Editing a minibinder against the mitochondrial 10 kDa chaperonin

A tyrosine in a loop supplied the only aromatic ring in the site we are about to explore. It belonged to our target, the mitochondrial 10 kDa chaperonin, and facing that protein was a minibinder of 90 residues and three helices. Nothing here was measured: every structure and every effect on binding was predicted by a computational model.

The target sequence: MMKRLIPTFNRILVQRVIQPAKTESGILLPEKSSKLNSGKVIAVGPGSRDKDGKLIPVSVKEGDTVLLPEYGGTQVKLGENEYHLFRDEDVLGTLHED

The starting binder: GLSLLREYMNHIMRAARRRRHRRYYRKRIPEFEEELEELLERIREARRQGGHSRRRRELLRREDREVREMLREFRAFKREWMREMAREEQ

Backbone model:
Amino acid sequence: MMKRLIPTFNRILVQRVIQPAKTESGILLPEKSSKLNSGKVIAVGPGSRDKDGKLIPVSVKEGDTVLLPEYGGTQVKLGENEYHLFRDEDVLGTLHED
Amino acid sequence: GLSLLREYMNHIMRAARRRRHRRYYRKRIPEFEEELEELLERIREARRQGGHSRRRRELLRREDREVREMLREFRAFKREWMREMAREEQ
Repeated sequence: MMKRLIPTFNRILVQRVIQPAKTESGILLPEKSSKLNSGKVIAVGPGSRDKDGKLIPVSVKEGDTVLLPEYGGTQVKLGENEYHLFRDEDVLGTLHED
Repeated sequence: GLSLLREYMNHIMRAARRRRHRRYYRKRIPEFEEELEELLERIREARRQGGHSRRRRELLRREDREVREMLREFRAFKREWMREMAREEQ
């Protein structure tokens, strides 16, 4: 039986993507750069409400690839998979490949 | 790859302008400069070793150029950022 976690408030559920630690020619990146953390957004919360009760949705959507800080987030294991919960505002940015 | 590293560099340069992030980036900016310098040296060392296919030699040359450009851009940013930090602390 597979469980599905739906984040609350402005949280997002991400699955870390193991970054290639090499350039196209095979040169290893320096240790901190080789630990560039990215993740795929699996689920998003509904957002947060302002003092008037207006819903402010999260800034990312399911399927986005995001750059994550080196620390933070809450590790969550669902079945055999590891995920992380982050707050929307803690995400460093979205990543795009053209 | 280097395209992701460039996006990360651009993120650092944007995020460091925000006042709430200054303490973190005071340390991170010099570290990232050193990481770029180390990467460039690794590329140059590989180029010196020889024995590479034509494709790998071409990739190494392009990567050398790309990292040099990234380092030039980042150093210019760092100089301006450090100048601004010094003004605000006095």

At the outset, the binder's first helix rested on target L36, L67 and L92, while its second and third helices held a long target loop running through T23, I27 and P30. Each round edited the best binder so far, which I will call the reference.

Round 1. We begin with R54A, in the binder's third helix, where the arginine had no lasting contact with the target. The variant's affinity was estimated to be close to that of the reference, and the edit was not kept. Alanine made no lasting contact either, so the position probably lay outside the interface.

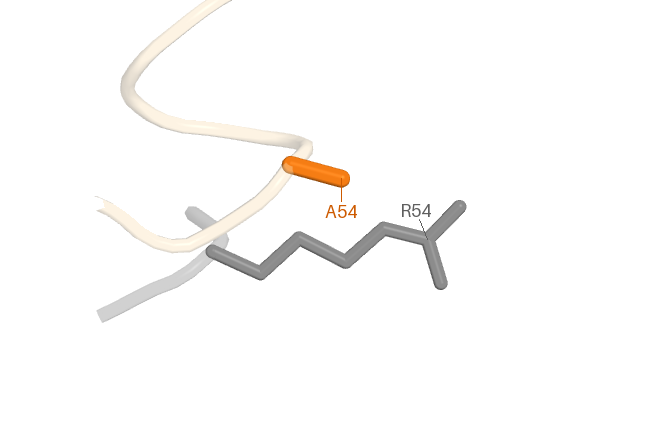
R54A, with no target residue near enough to draw; close-ups show the old side chain in gray, the new one in orange and target residues in blue. These views use one predicted model apiece and draw its polar contacts as dashes; the discussion ignores those that don't recur across predictions.

Round 2. L59I changed a third-helix leucine that lay against target E24 and S25. Swapped into the reference, it left predicted binding about the same and was set aside. The model could not place this variant reliably, so I cannot say what the isoleucine touched.

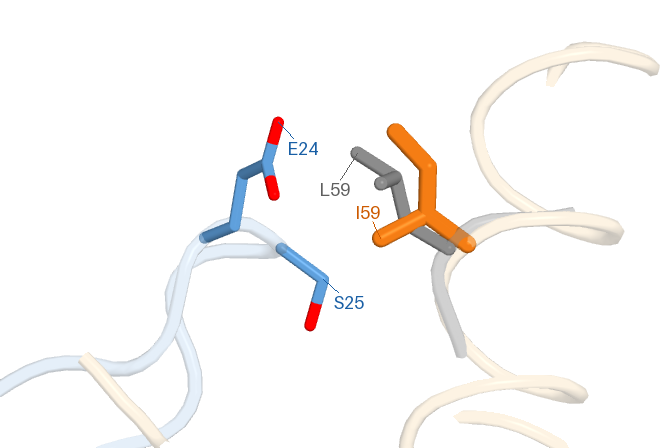
L59I, overlaid on the earlier design's pose, beside target E24 and S25.

Round 3. L4Q put a polar side chain in the first helix, where leucine only grazed target Q19 and L95. According to the prediction, it made the binder no better or worse at holding the target, and leucine stayed. The variant's pose was uncertain, though such a marginal contact may have left little to lose.

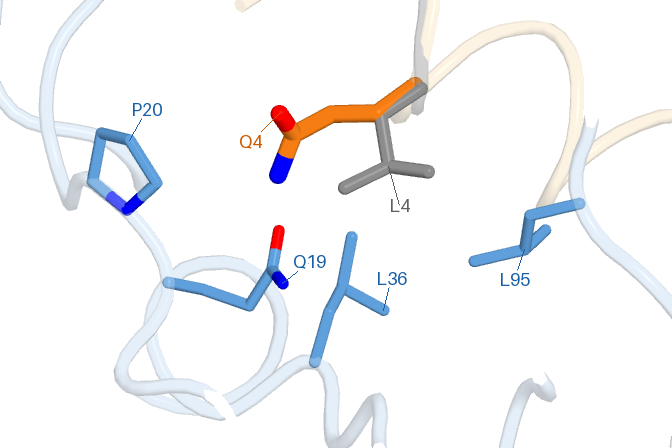
L4Q, overlaid on the earlier design's pose, with target Q19, P20, L36 and L95.

Round 4. R42L replaced a second-helix arginine that leaned on target I27 and hydrogen-bonded to the backbone of L28 and L29. Estimated affinity was close to that of the reference, which stood. Leucine kept the I27 contact without the hydrogen bonds, while binder H11 and E35 picked up target P69 and K32, respectively. Perhaps those bonds added little, since water can also satisfy an exposed backbone.

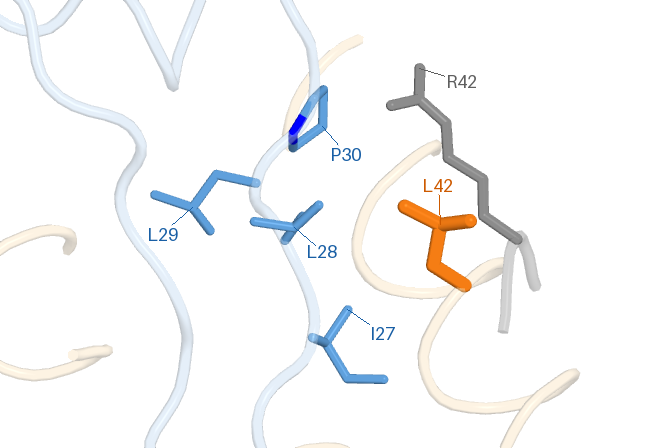
R42L beside target I27, L28, L29 and P30.

Round 5. R42K took the same arginine, with its hold on target I27 through L29, and preserved its positive charge. The swap did not appreciably alter modelled binding and was not adopted. No dependable pose emerged, leaving the lysine's contacts unknown.

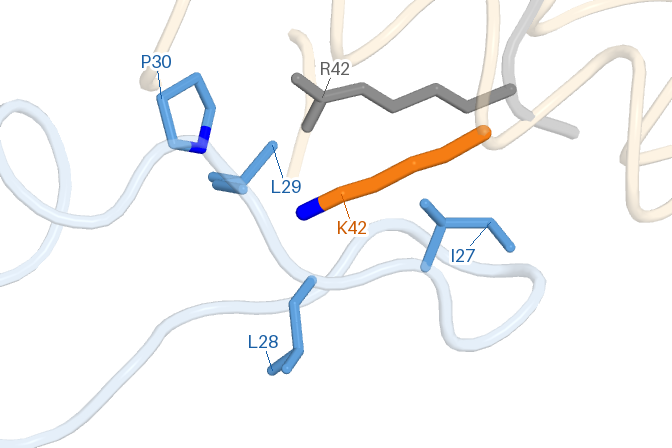
R42K with the target stretch from I27 to P30.

Round 6. E35Q removed the charge from a second-helix glutamate that touched target P30 and hydrogen-bonded to S33. The binder was predicted to hold the target about as well as before, so glutamate remained. Glutamine lay against target K32 and S33, and binder R42 reached target P30. The negative charge was apparently dispensable here.

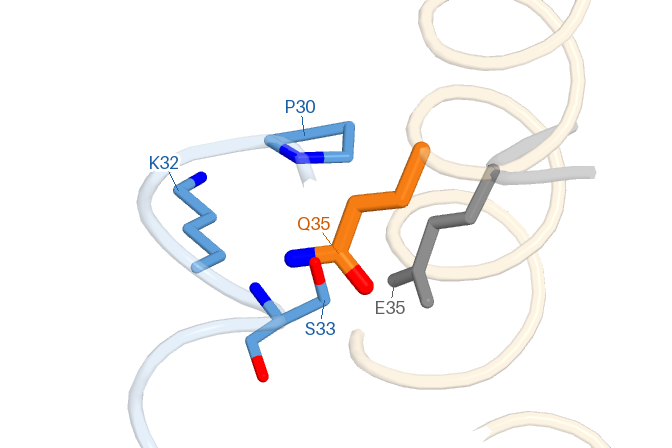
E35Q near target P30, K32 and S33.

Round 7. R42M offered a flexible, nonpolar side chain in place of the arginine on target I27 and the neighboring backbone. The variant's affinity was estimated to be near that of the reference, still the starting design. Methionine retained I27, and binder G1, L4 and H11 gained contacts without evident benefit. Leucine, lysine and methionine all resembled arginine in having a hydrocarbon stretch, which may have been all this position needed.

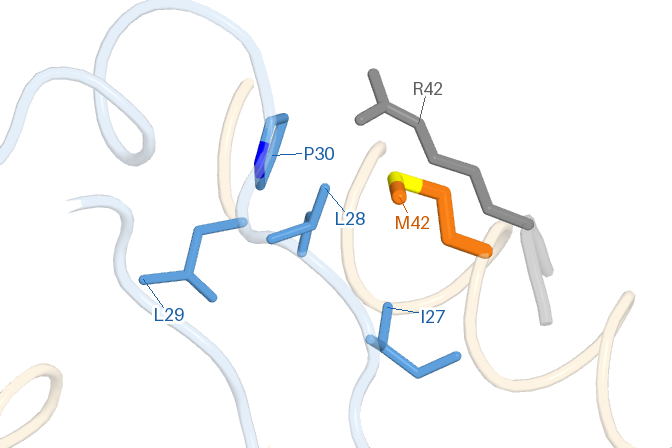
R42M alongside target I27, L28, L29 and P30.

Round 8. Y8Q, H11S and R14L arrived together in the first helix. Binder Y8 had rested on target L36 and L67, binder H11 on target L92, and binder R14 had no regular partner. Swapped into the reference, the trio greatly boosted predicted binding, and this variant became the new reference. The binder shifted its pose. Its Q8 met target N37 and hydrogen-bonded to E70, its S11 touched target L67 and bonded to the L68 backbone, and its L14 covered target L92. Binder E7 also gained target S38 and L95, and binder I12 gained target E70. Trading two rings for smaller polar groups may have let the helix settle while leucine took over a greasy patch, but no single edit can take the credit.

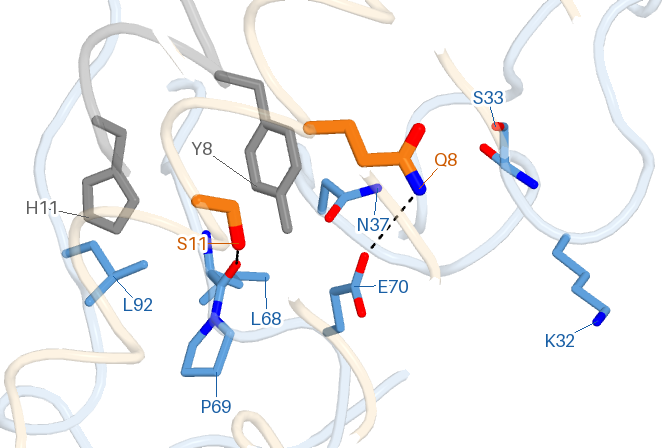
Y8Q and H11S among target K32, S33, N37, L68, P69, E70 and L92.

Round 9. E31D shortened a second-helix glutamate that formed a salt bridge with target K32. According to the prediction, the binder was no better or worse at holding the target, and the edit was dropped. Aspartate found no stable partner, which suggested that the bridge had been worth little, as is common for solvent-exposed charge pairs.

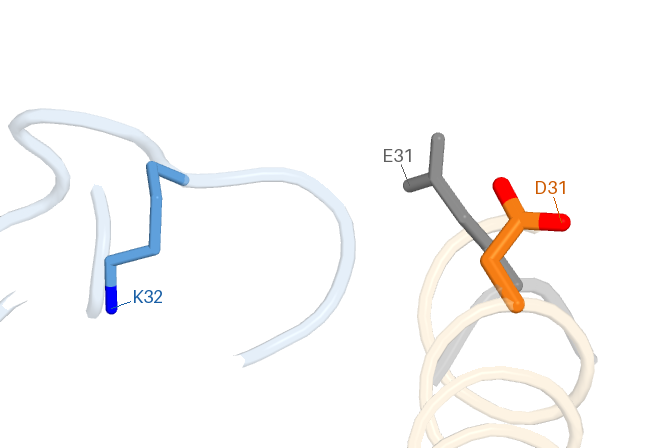
E31D and target K32.

Round 10. E35Y put an aromatic ring where the binder's glutamate now lay against target P30 and K32. The variant's affinity was estimated to be far lower than that of the reference, and it was discarded. Tyrosine touched target P30 and S33, but binder L4, E7 and A15 lost target Q19, L95 and P69, respectively. Since glutamine had been tolerated earlier, I suspect bulk more than lost charge: the ring may have levered the first helix out of place.

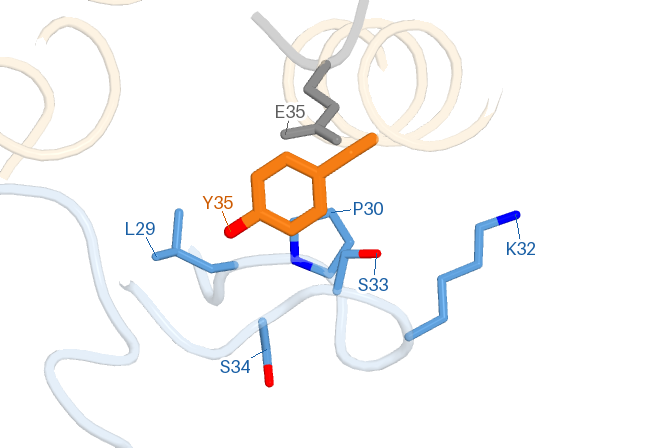
E35Y with target L29, P30, K32, S33 and S34.

Round 11. Q8I, S11I and R20V made three polar positions hydrophobic. Binder Q8 had touched target N37 and bonded to E70, binder S11 had engaged target L67 and the L68 backbone, and binder R20, in the second helix, had a salt bridge with target D90. Together the changes severely impaired modelled binding, and none was kept. The isoleucine at position 8 met target S33, the one at 11 met N37, L67 and L92, and the valine merely brushed Y71. Binder E7 and A15 lost contacts too. The new packing probably could not repay the lost polar bonds, though the three effects were not separated.

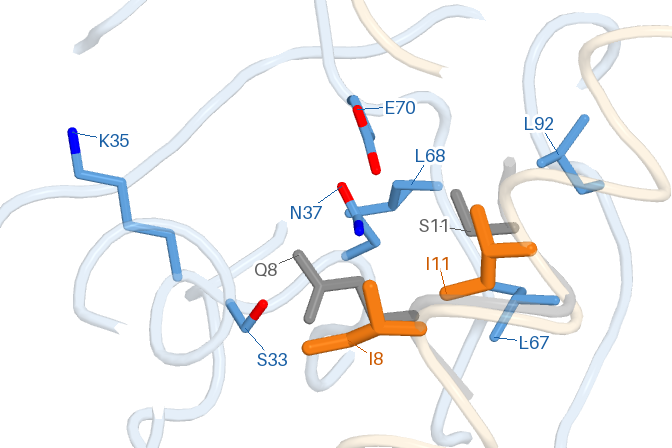
S11I and Q8I amid target S33, K35, N37, L67, L68, E70 and L92.

Round 12. H21F changed a second-helix histidine that both touched and hydrogen-bonded to target Y71, the tyrosine we began with. According to the prediction, it made the binder better at holding the target, and it entered the reference. Phenylalanine lay against target P69, Y71 and D90. Binder Y24 traded its contacts with target E70 for a hydrogen bond from its own backbone to Y71. Binder R20 settled against target D90, near the like-charged R87, while binder E7 lost its bond to target S38. The larger, nonpolar ring likely fitted between proline and tyrosine well enough to outweigh the losses.

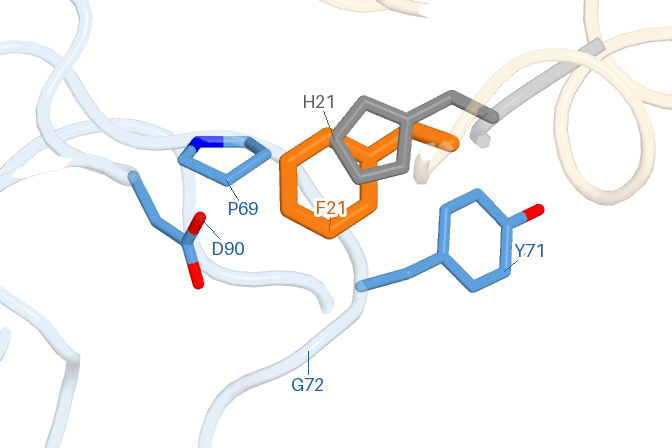
H21F beside target P69, Y71, G72 and D90.

Round 13. Q8E, R28K and R42L were combined. Binder Q8 had touched target N37, binder R28 in the second helix had lain along target K35 and formed a salt bridge with E70, and binder R42 had held target I27 through L29. Affinity was estimated to be lower than that of the reference, so the set was rejected. The new glutamate paired with target K35, the lysine kept the E70 bridge but sat near that same positive K35, and the leucine kept I27. Binder I12 lost target E70, and binder R55 lost its bridge to target E24. Repulsion from K35 may have contributed. R42L alone had been neutral in an earlier design, which pointed tentatively to the other two edits.

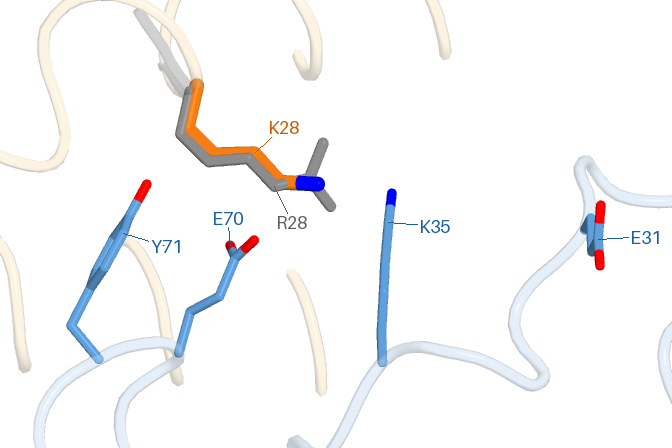
R28K with target E31, K35, E70 and Y71.

Round 14. G1H, R20H and E63Y spanned the interface. The backbone of binder G1 had bonded to target E24, and binder R20 had paired with target D90. Binder E63, in the third helix, had hydrogen-bonded to target T23 and S25 and to the backbone of E24 and S25. Placed in the reference, the edits sharply impaired predicted binding and were abandoned. The histidine at position 1 touched target P20, the one at 20 hydrogen-bonded to D90, and the tyrosine only rested on T23. Binder L2, R18 and Y24 also lost contacts, although Y24 regained target E70. Losing the carboxylate's hydrogen bonds was a plausible cause, but E63Y was never tried alone.

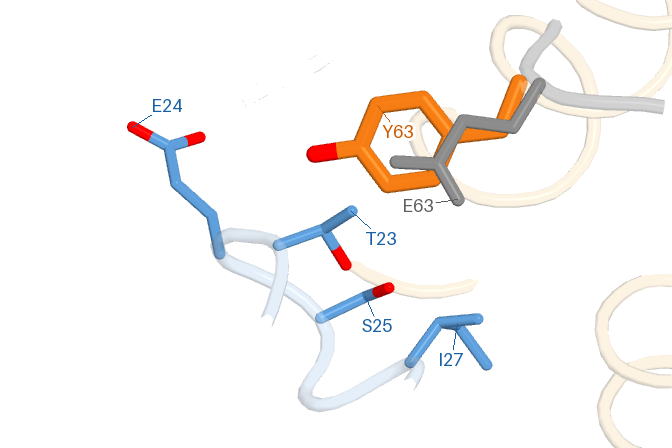
E63Y facing target T23, E24, S25 and I27.

Round 15. Y25R replaced a second-helix tyrosine that lay against target Y71 and hydrogen-bonded to the E70 backbone. According to the prediction, it made the binder far worse at holding the target, so tyrosine stayed. Arginine made no persistent contact, binder F21 lost target Y71, and binder A15 lost target P69 and L92. The ring thus seemed to support its neighbors' packing as well as its own.

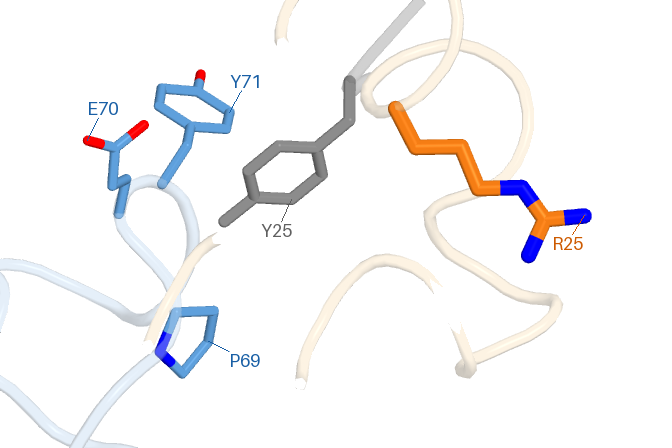
Y25R near target P69, E70 and Y71.

Round 16. L4Q, E63D and D64E came as a set. Binder L4 now touched target Q19 and P20, binder E63 held target T23 through S25, and binder D64 had no consistent partner. The variant's estimated affinity was close to that of the reference, which was retained. The glutamine met target Q19 and L29, the new glutamate remained unengaged, and the aspartate still hydrogen-bonded to target T23 and S25, though no longer to the E24 backbone. Binder G1 moved from target E24 to P20, and binder L39 and R55 each lost a contact. A shorter carboxylate apparently preserved enough of the network.

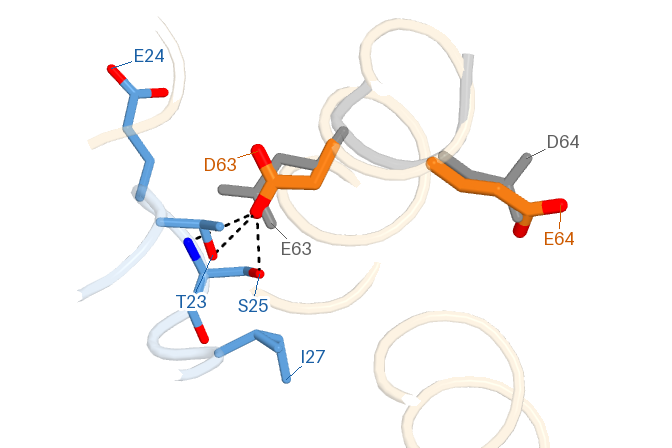
E63D and D64E with target T23, E24, S25 and I27.

Round 17. R18A trimmed an arginine in the loop between the binder's first two helices, which had touched target L92 and hydrogen-bonded to the backbone of E89 and V91. Swapped into the reference, it impaired computed binding and was not carried forward. Alanine fell short of the target, and binder F21 lost target Y71. Binder R20 took up a bond to the target's E89 backbone, and binder L4 and E7 gained contacts, evidently without making up the difference. The long arginine probably helped fasten this corner of the interface.

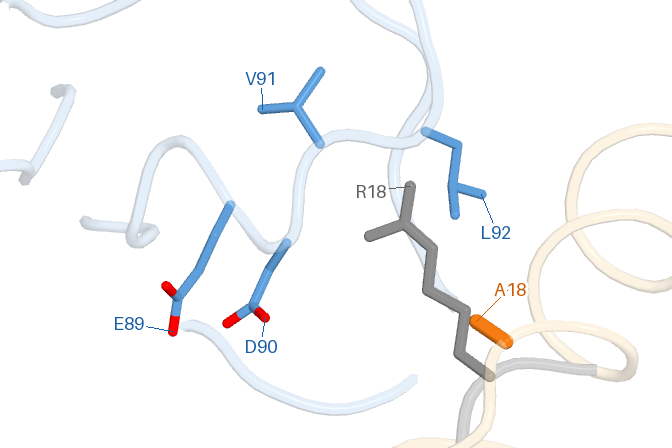
R18A beside target E89, D90, V91 and L92.

The best design overall was the one from round 12, carrying Y8Q, H11S, R14L and H21F. It was predicted to bind far better than the starting design, and its interface was modelled with confidence.

Its sequence: GLSLLREQMNSIMLAARRRRFRRYYRKRIPEFEEELEELLERIREARRQGGHSRRRRELLRREDREVREMLREFRAFKREWMREMAREEQ

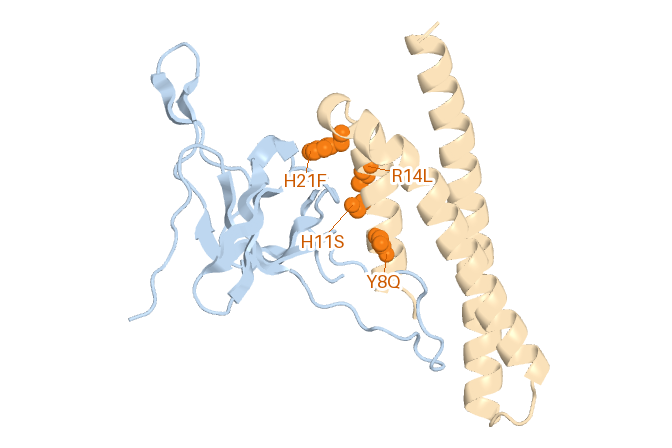
The whole final complex, with the target in pale blue, the binder in pale orange and the side chains that differ from the start as orange spheres.

So what did this target want from a binder? Around target P69 and Y71, the predictions favored aromatic rings, with phenylalanine at binder position 21 and tyrosine at 25. Nearby they favored arginine at 18, long enough to reach the target backbone at E89 and V91. Along the first helix they favored, as a group, a neutral polar glutamine at 8, a small hydrogen-bonding serine at 11 and a leucine at 14 over target L92. For target T23 and S25, they appeared to favor a carboxylate of either length at binder position 63, although that evidence came only from combined edits.

Binder positions 4, 31, 42, 54 and 59 tolerated the single edits tried, so a visible salt bridge or hydrogen bond did not always matter to predicted binding. The predictions argued against a bulky ring at 35, arginine at 25 and alanine at 18, and against making 8, 11 and 20 branched and hydrophobic all at once.